The target is an EthD family reductase from Chloroflexota. Its binding site consists of an exposed β-strand and a neighbouring helix.

Target sequence: MHKLIILFDRPVDAAGFASGWQTFLRLAEQMPGLRRESVSLIEDALYVGSGPRPYKIHEFYFDDRAALDAALASAAGQQAGEWLHQFADGKFVLLIAPHQEATEKEFKKTVTQKKKARARSA

Starting design, a 66-residue minibinder: ESILLRLIEALSKRGIEILQYVRFYDDDGEPWGYLTVRVNDRTVVVFVNKKDDDVDELVKYVLSFQ

Predicted starting complex, target first:
């Protein structure tokens, strides 16, 4: 999978941000190929070097990089991005990263394989 | 609008901040997922599994923790 990450700066006007973000949710959910959203309100920032303090992480998940790129190029993605720049006043960072998860089944296979290898060498 | 988005809006209008949420999108229907809110000293998790869940009943459930 690939993900688009928005790291929002702490807003000056929390109520204004909340209202703009609600509209953003409606626009962004229309992006094609969207598989998952994950949103976290940041409780504490243990270290911030020279940058602004983070406030909220909003992540969008797609099957691969091509699907992510197509969503950004879509009418829905362009409309959501235009509103994002407007309501957040440019106080955010957009990041693209690969995303991989291990299932419990995959984890259990790895543990079993290590146990068998140790038993054979002993 | 999805039920989860309407729930987020209704709770936000009541001054209840969303701590976390996860939405899943599949090809079969409306997005579904769950959200986490704080009510007083409690963390409340609300699941939205189907398009026919009732937003008003979900709001009542959250408010019952006040």

The binder's first strand pairs with the target backbone from Arg35 to Leu41, while its first helix lies against target Gln22, Leu25 and Arg26. All structures and effects described here are computed predictions, untested by experiment. Each variant is compared with the parent sequence, meaning the best design so far, and mutations always refer to the binder.

## Variant 1

Consider F24D/D27Q, which leaves predicted binding about the same. Binder Asp24 replaces packing against target Arg36 with a salt bridge, while Gln27 gives up the salt bridge to target Arg35. Gain and loss may cancel, and the parent sequence stays.

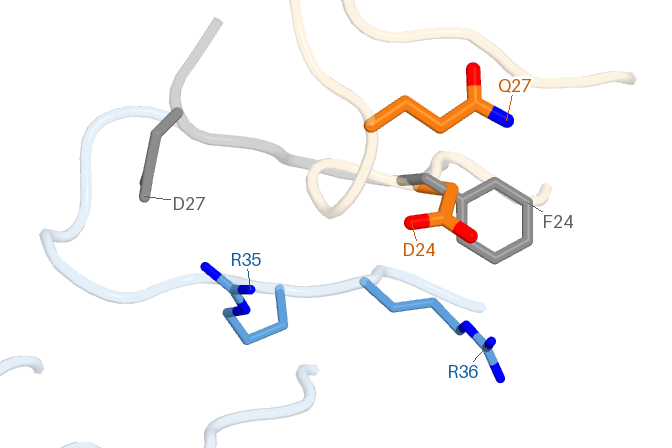
F24D/D27Q beside target Arg35 and Arg36, with old side chains gray, new ones orange and target residues blue. Dashes in these pictures mark polar contacts in a single prediction; the description keeps to bonds found in a majority of the models.

## Variant 2

As a result of E1D/F24Y, predicted affinity increases. Binder Asp1 keeps the salt bridge to target Arg26, and Tyr24 still rests against target Arg36. Elsewhere, binder Tyr21 gains a hydrogen bond to target Glu29, which may help. Neither conservative mutation can be credited alone, and both are carried forward.

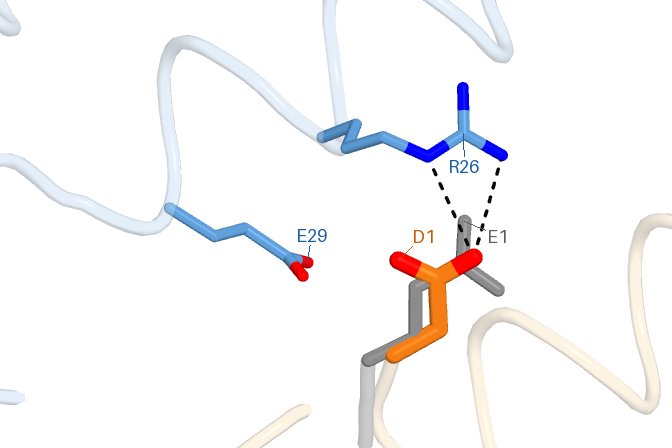
E1D near target Arg26 and Glu29.

## Variant 3

Next is L5F/R23K/Y25A/R38Y. Modelled affinity is much worse, and the variant is dropped. It cannot be placed reliably, so only the old contacts offer clues. Alanine removes the binder Tyr25 side chain, which lay against target Leu34 and Arg35 and hydrogen-bonded to Glu37, a plausible cost.

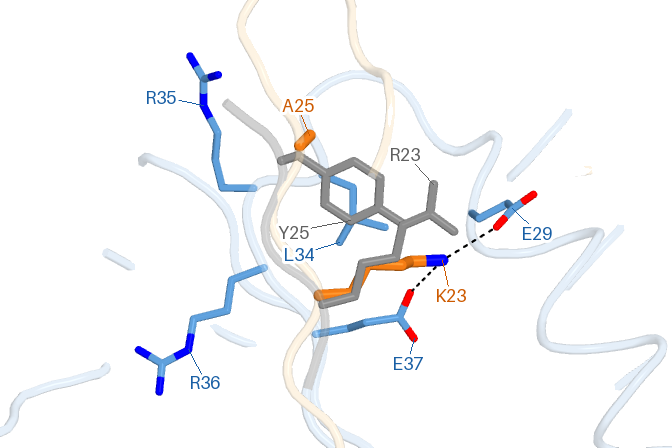
R23K/Y25A with target Glu29 and Leu34 through Glu37.

## Variant 4

On this prediction, L5I/I8M/R23Q/D27E would make binding far weaker. No dependable arrangement emerges, and the parent sequence stands. Neutral Gln23 cannot preserve the binder's salt bridge to target Glu29, and β-branched Ile5 may fit target Leu25 less well, though neither effect is isolated.

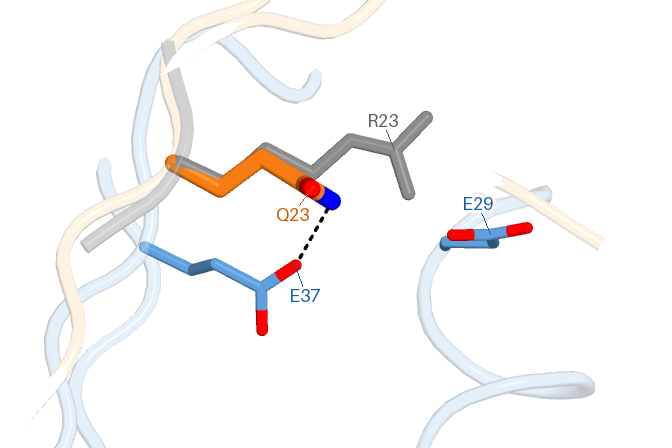
R23Q beside target Glu29 and Glu37.

## Variant 5

Here the E9I/Y21F/V22E/R23K variant is assessed, and its predicted binding is stronger than the parent sequence's. Where valine scarcely reached the target, binder Glu22 forms a salt bridge with target Arg36 and a hydrogen bond with Ser38. Binder Phe21 loses the hydrogen bond to target Glu29 but extends its packing from Leu25 and Val39 to Trp21 and Glu37.

Binder Ile9 trades a salt bridge with target Arg26 for contact with Gln22, and binder Lys23 keeps the bridge to target Glu29, which now also hydrogen-bonds to binder Ser2. Better charge matching and nonpolar packing may both contribute. All four mutations are kept.

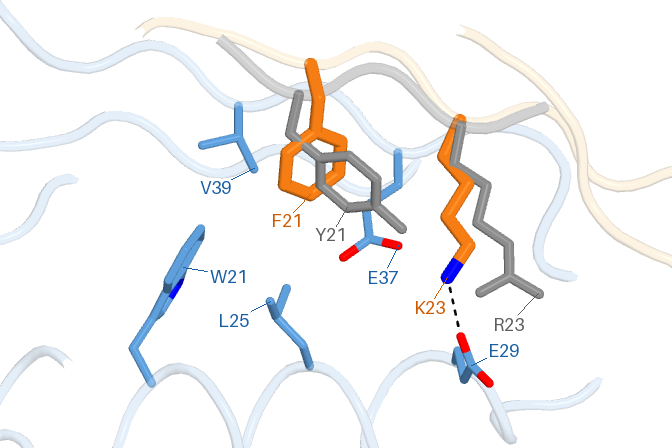
Y21F/R23K among target Trp21, Leu25, Glu29, Glu37 and Val39.

## Variant 6

With V48I, modelled binding rises, and the mutation joins the parent sequence. Position 48, on the binder's third strand, has no lasting target contact before or after. Binder Ile8 now settles against target Leu25, so the extra bulk may act indirectly by adjusting the helix.

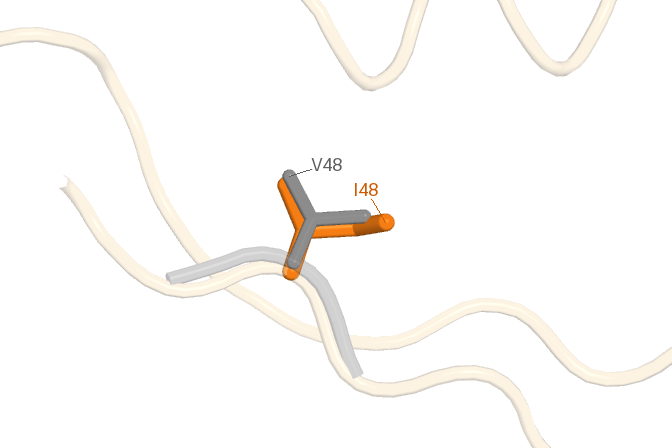
V48I, with no target residue close enough to draw.

## Variant 7

Consider Q20S, which is expected to leave binding essentially alone. Long or short, this polar side chain on the binder's first strand only grazes target Val39 and Ser40, suggesting little is at stake. The parent sequence is unchanged.

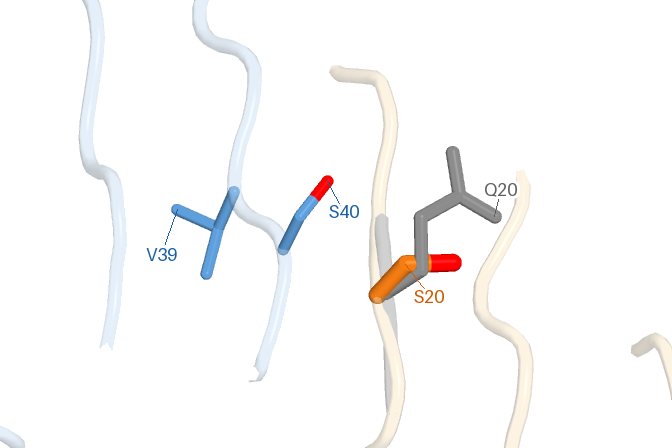
Q20S near target Val39 and Ser40.

## Variant 8

As a result of E17Q/L19F/F21L, computed affinity decreases. Binder Leu21 still meets target Val39 but loses the ring's contacts with Trp21, Leu25 and Glu37. Binder Phe19 adds packing against target Leu41, apparently too little to compensate. The mutations are discarded.

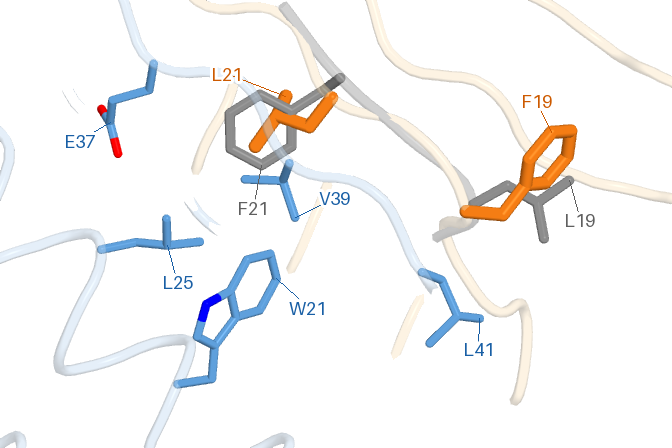
L19F/F21L with target Trp21, Leu25, Glu37, Val39 and Leu41.

## Variant 9

Next comes S2T/E22R/K23I. Predicted affinity worsens sharply, with no trustworthy placement of the binder, and nothing is kept. In the parent's geometry, binder Arg22 would face the likewise positive target Arg36, and Ile23 could not form a salt bridge with target Glu29. Disrupted charge pairing is a likely cause.

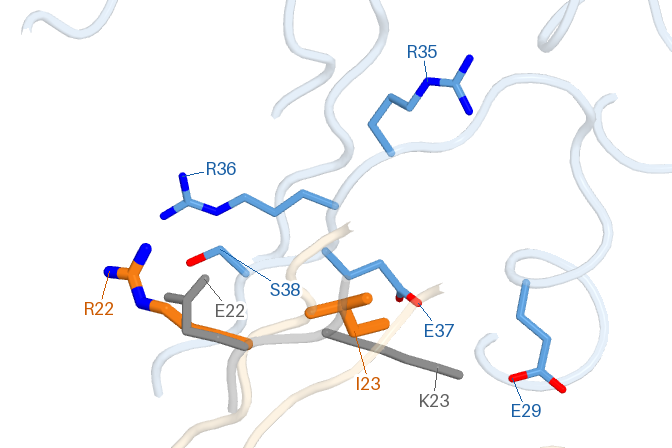
E22R/K23I laid onto the parent's pose, near target Glu29, Arg36 and Ser38.

## Variant 10

On this prediction, I9V/I18Q/L19I would make little difference to binding. Binder Val9 still touches target Gln22. Target Leu41 loses its backbone hydrogen bond with binder position 19 and its contact with binder Glu17, but binder Gln20 now engages it, perhaps compensating. The parent sequence remains.

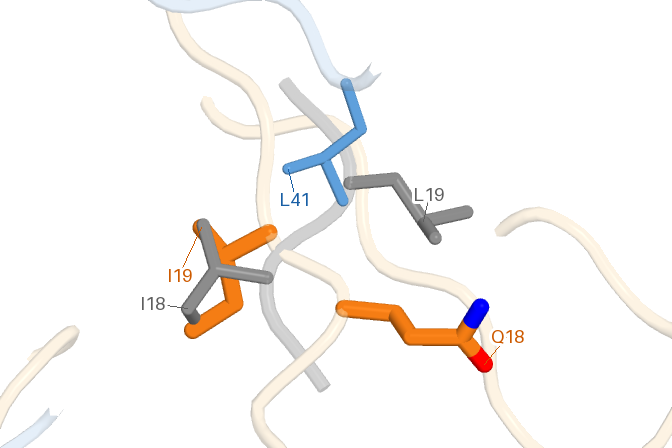
I18Q/L19I beside target Leu41.

## Variant 11

For the L4M/Q20S/P31S variant, modelled binding is stronger than the parent sequence's, and all three mutations are carried forward. The contacts do not explain why. Binder positions 4 and 31 have no steady hold on the target, and Q20S alone was neutral. Binder Ser12 regains a hydrogen bond to target Gln22, but it also did so in variants 8 and 10.

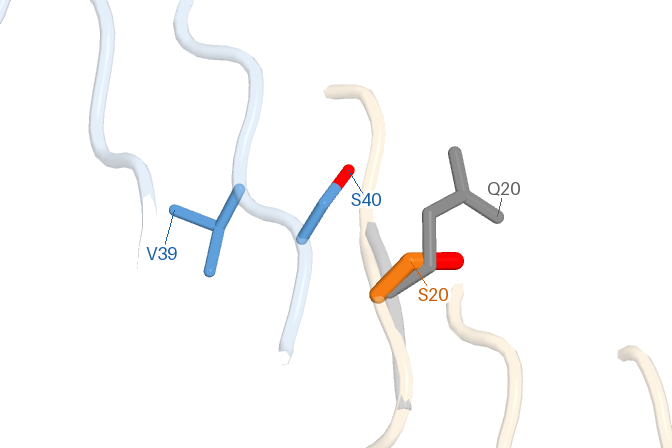
Q20S alongside target Val39 and Ser40.

## Variant 12

With S12Y/F21L/D27R, computed binding holds steady, so the parent sequence stays. Binder Leu21 again loses target Trp21 and Leu25, but binder Tyr12 now covers target Ala18, Trp21 and Gln22, possibly offsetting the loss. Binder Arg27 sits near the like charge of target Arg35 yet finds a salt bridge with target Asp63.

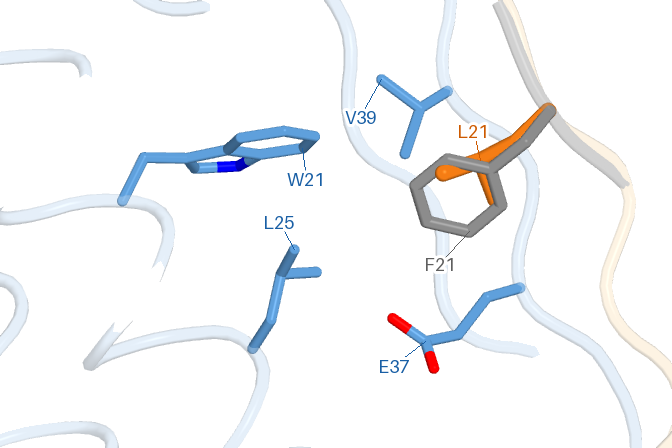
F21L among target Trp21, Leu25, Glu37 and Val39.

## Variant 13

Consider I8T/K23E, which is predicted to worsen binding greatly. Binder Glu23 keeps its backbone hydrogen bond but puts a negative charge beside target Glu29 and Glu37. The smaller, polar Thr8 loses contact with target Leu25. Repulsion and lost packing probably both matter, and neither mutation is kept.

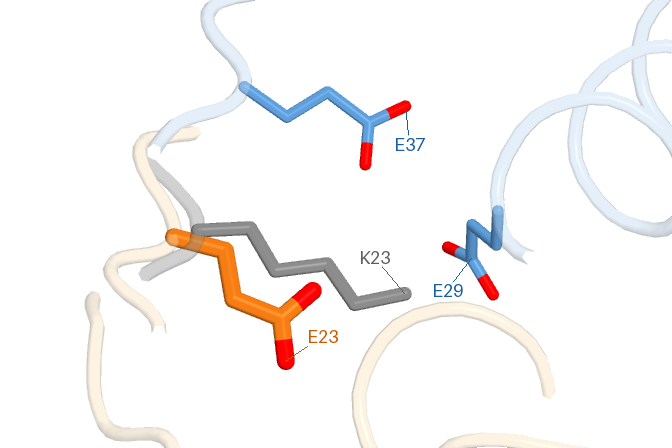
K23E beside target Glu29 and Glu37.

## Variant 14

After E17D/Y24R, expected affinity holds. Binder Asp17 no longer reaches target Leu41, and binder Arg24 still lies against target Arg36 despite their like charges. Both positions appear tolerant, and the parent sequence is retained.

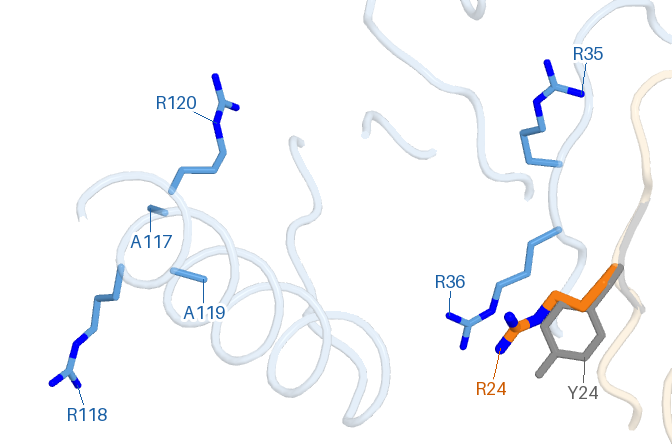
Y24R near target Arg35, Arg36 and Ala117 through Arg120.

## Variant 15

Now take L5D/E22I/Y24N/Y25R. Predicted affinity falls steeply, and the binder shifts. Its Asp5 abandons packing with target Leu25 and Arg26 and sits near acidic Glu29. Binder Ile22 loses the polar bonds to target Arg36 and Ser38, while binder Arg25 lacks tyrosine's broad packing. A hydrogen bond from binder Asn24 to target Arg36 seems insufficient recompense, and the variant is set aside.

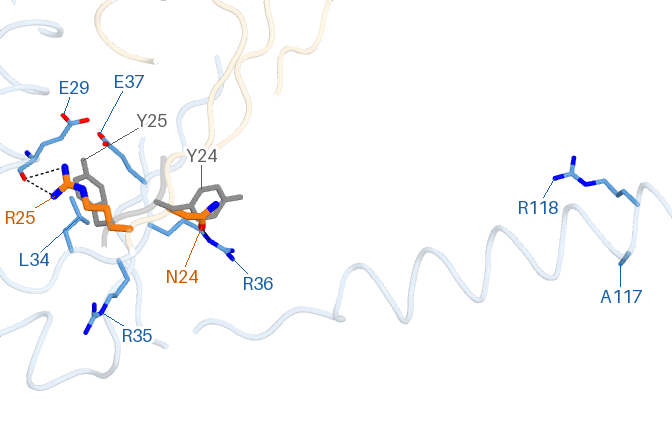
Y24N/Y25R with target Glu29 and Leu34 through Glu37.

## Variant 16

On this prediction, F21R/Y25F/D27Y would make binding much weaker. Binder Arg21 gains salt bridges to target Glu29 and Glu37, but leaves Trp21 and brings charge against nonpolar Leu25 and Val39, where shedding water may be costly. Binder Phe25 loses the hydrogen bond to target Glu37, and Tyr27 the salt bridge to target Arg35. The blame cannot be apportioned, and none is kept.

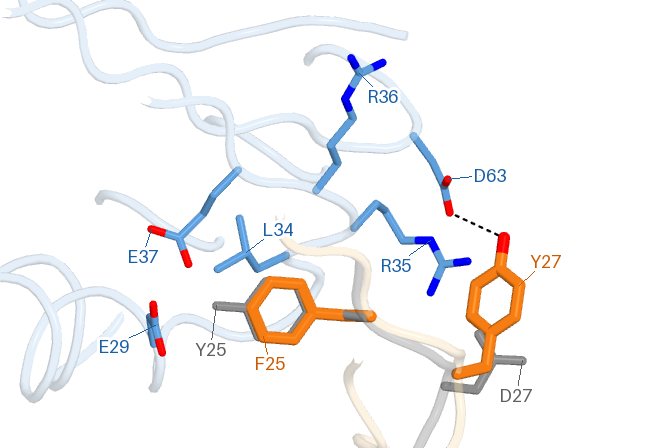
Y25F/D27Y near target Glu29, Arg35, Glu37 and Asp63.

## Variant 17

With D27P, modelled binding stays level. The binder loop loses its salt bridge to target Arg35, and this lone mutation suggests the bridge is dispensable, perhaps because water competes for it. The parent sequence stands.

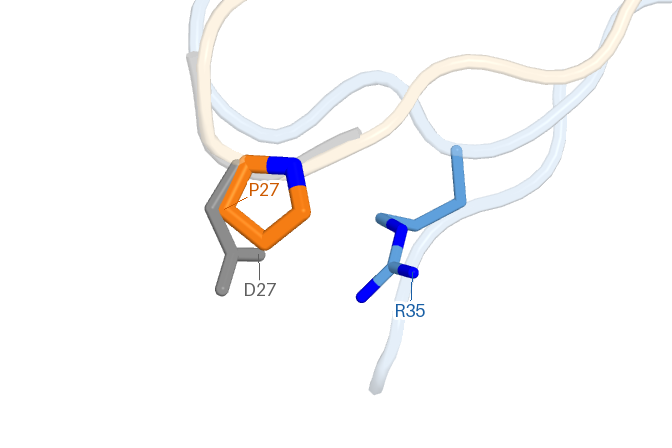
D27P beside target Arg35.

## What the predictions favor

The best design carries E1D/L4M/E9I/Q20S/Y21F/V22E/R23K/F24Y/P31S/V48I, accumulated from variants 2, 5, 6 and 11. It is predicted to bind far better than the start, with a confidently modelled interface.

Final sequence: DSIMLRLIIALSKRGIEILSFEKYYDDDGESWGYLTVRVNDRTVVVFINKKDDDVDELVKYVLSFQ

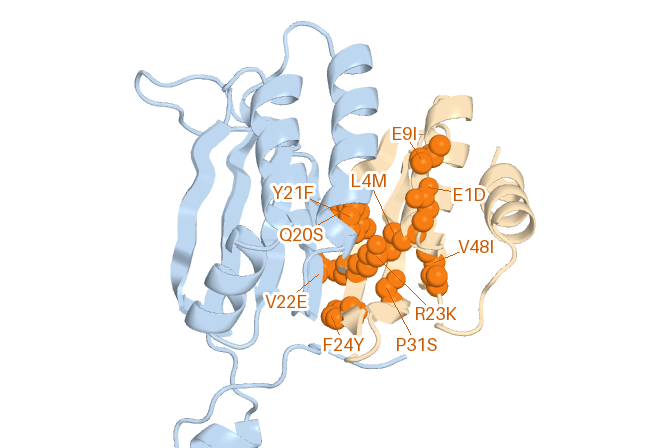
The final complex, with the target pale blue, the binder pale orange and side chains that differ from the start as orange spheres.

The predictions favor a binder strand that pairs with the backbone of target Arg35, Glu37, Val39 and Leu41. Along it, they favor phenylalanine at 21 for the target's nonpolar Trp21, Leu25 and Val39, an acid at 22 for target Arg36 and Ser38, a positive charge at 23 for target Glu29, and tyrosine at 25 across target Leu34 to Glu37. On the binder helix, hydrophobic residues at 5 and 8 cover target Leu25, and isoleucine at 48 seems to help from outside the interface.

Binder positions 17, 20, 24 and 27 appear more forgiving. The changes to avoid are reversed charges at 22 or 23, charged or polar side chains at 5, 8 or 21 in place of these hydrophobic ones, and loss of Tyr25. Most of these preferences are inferred from grouped mutations, so the overall pattern is better supported than any single substitution.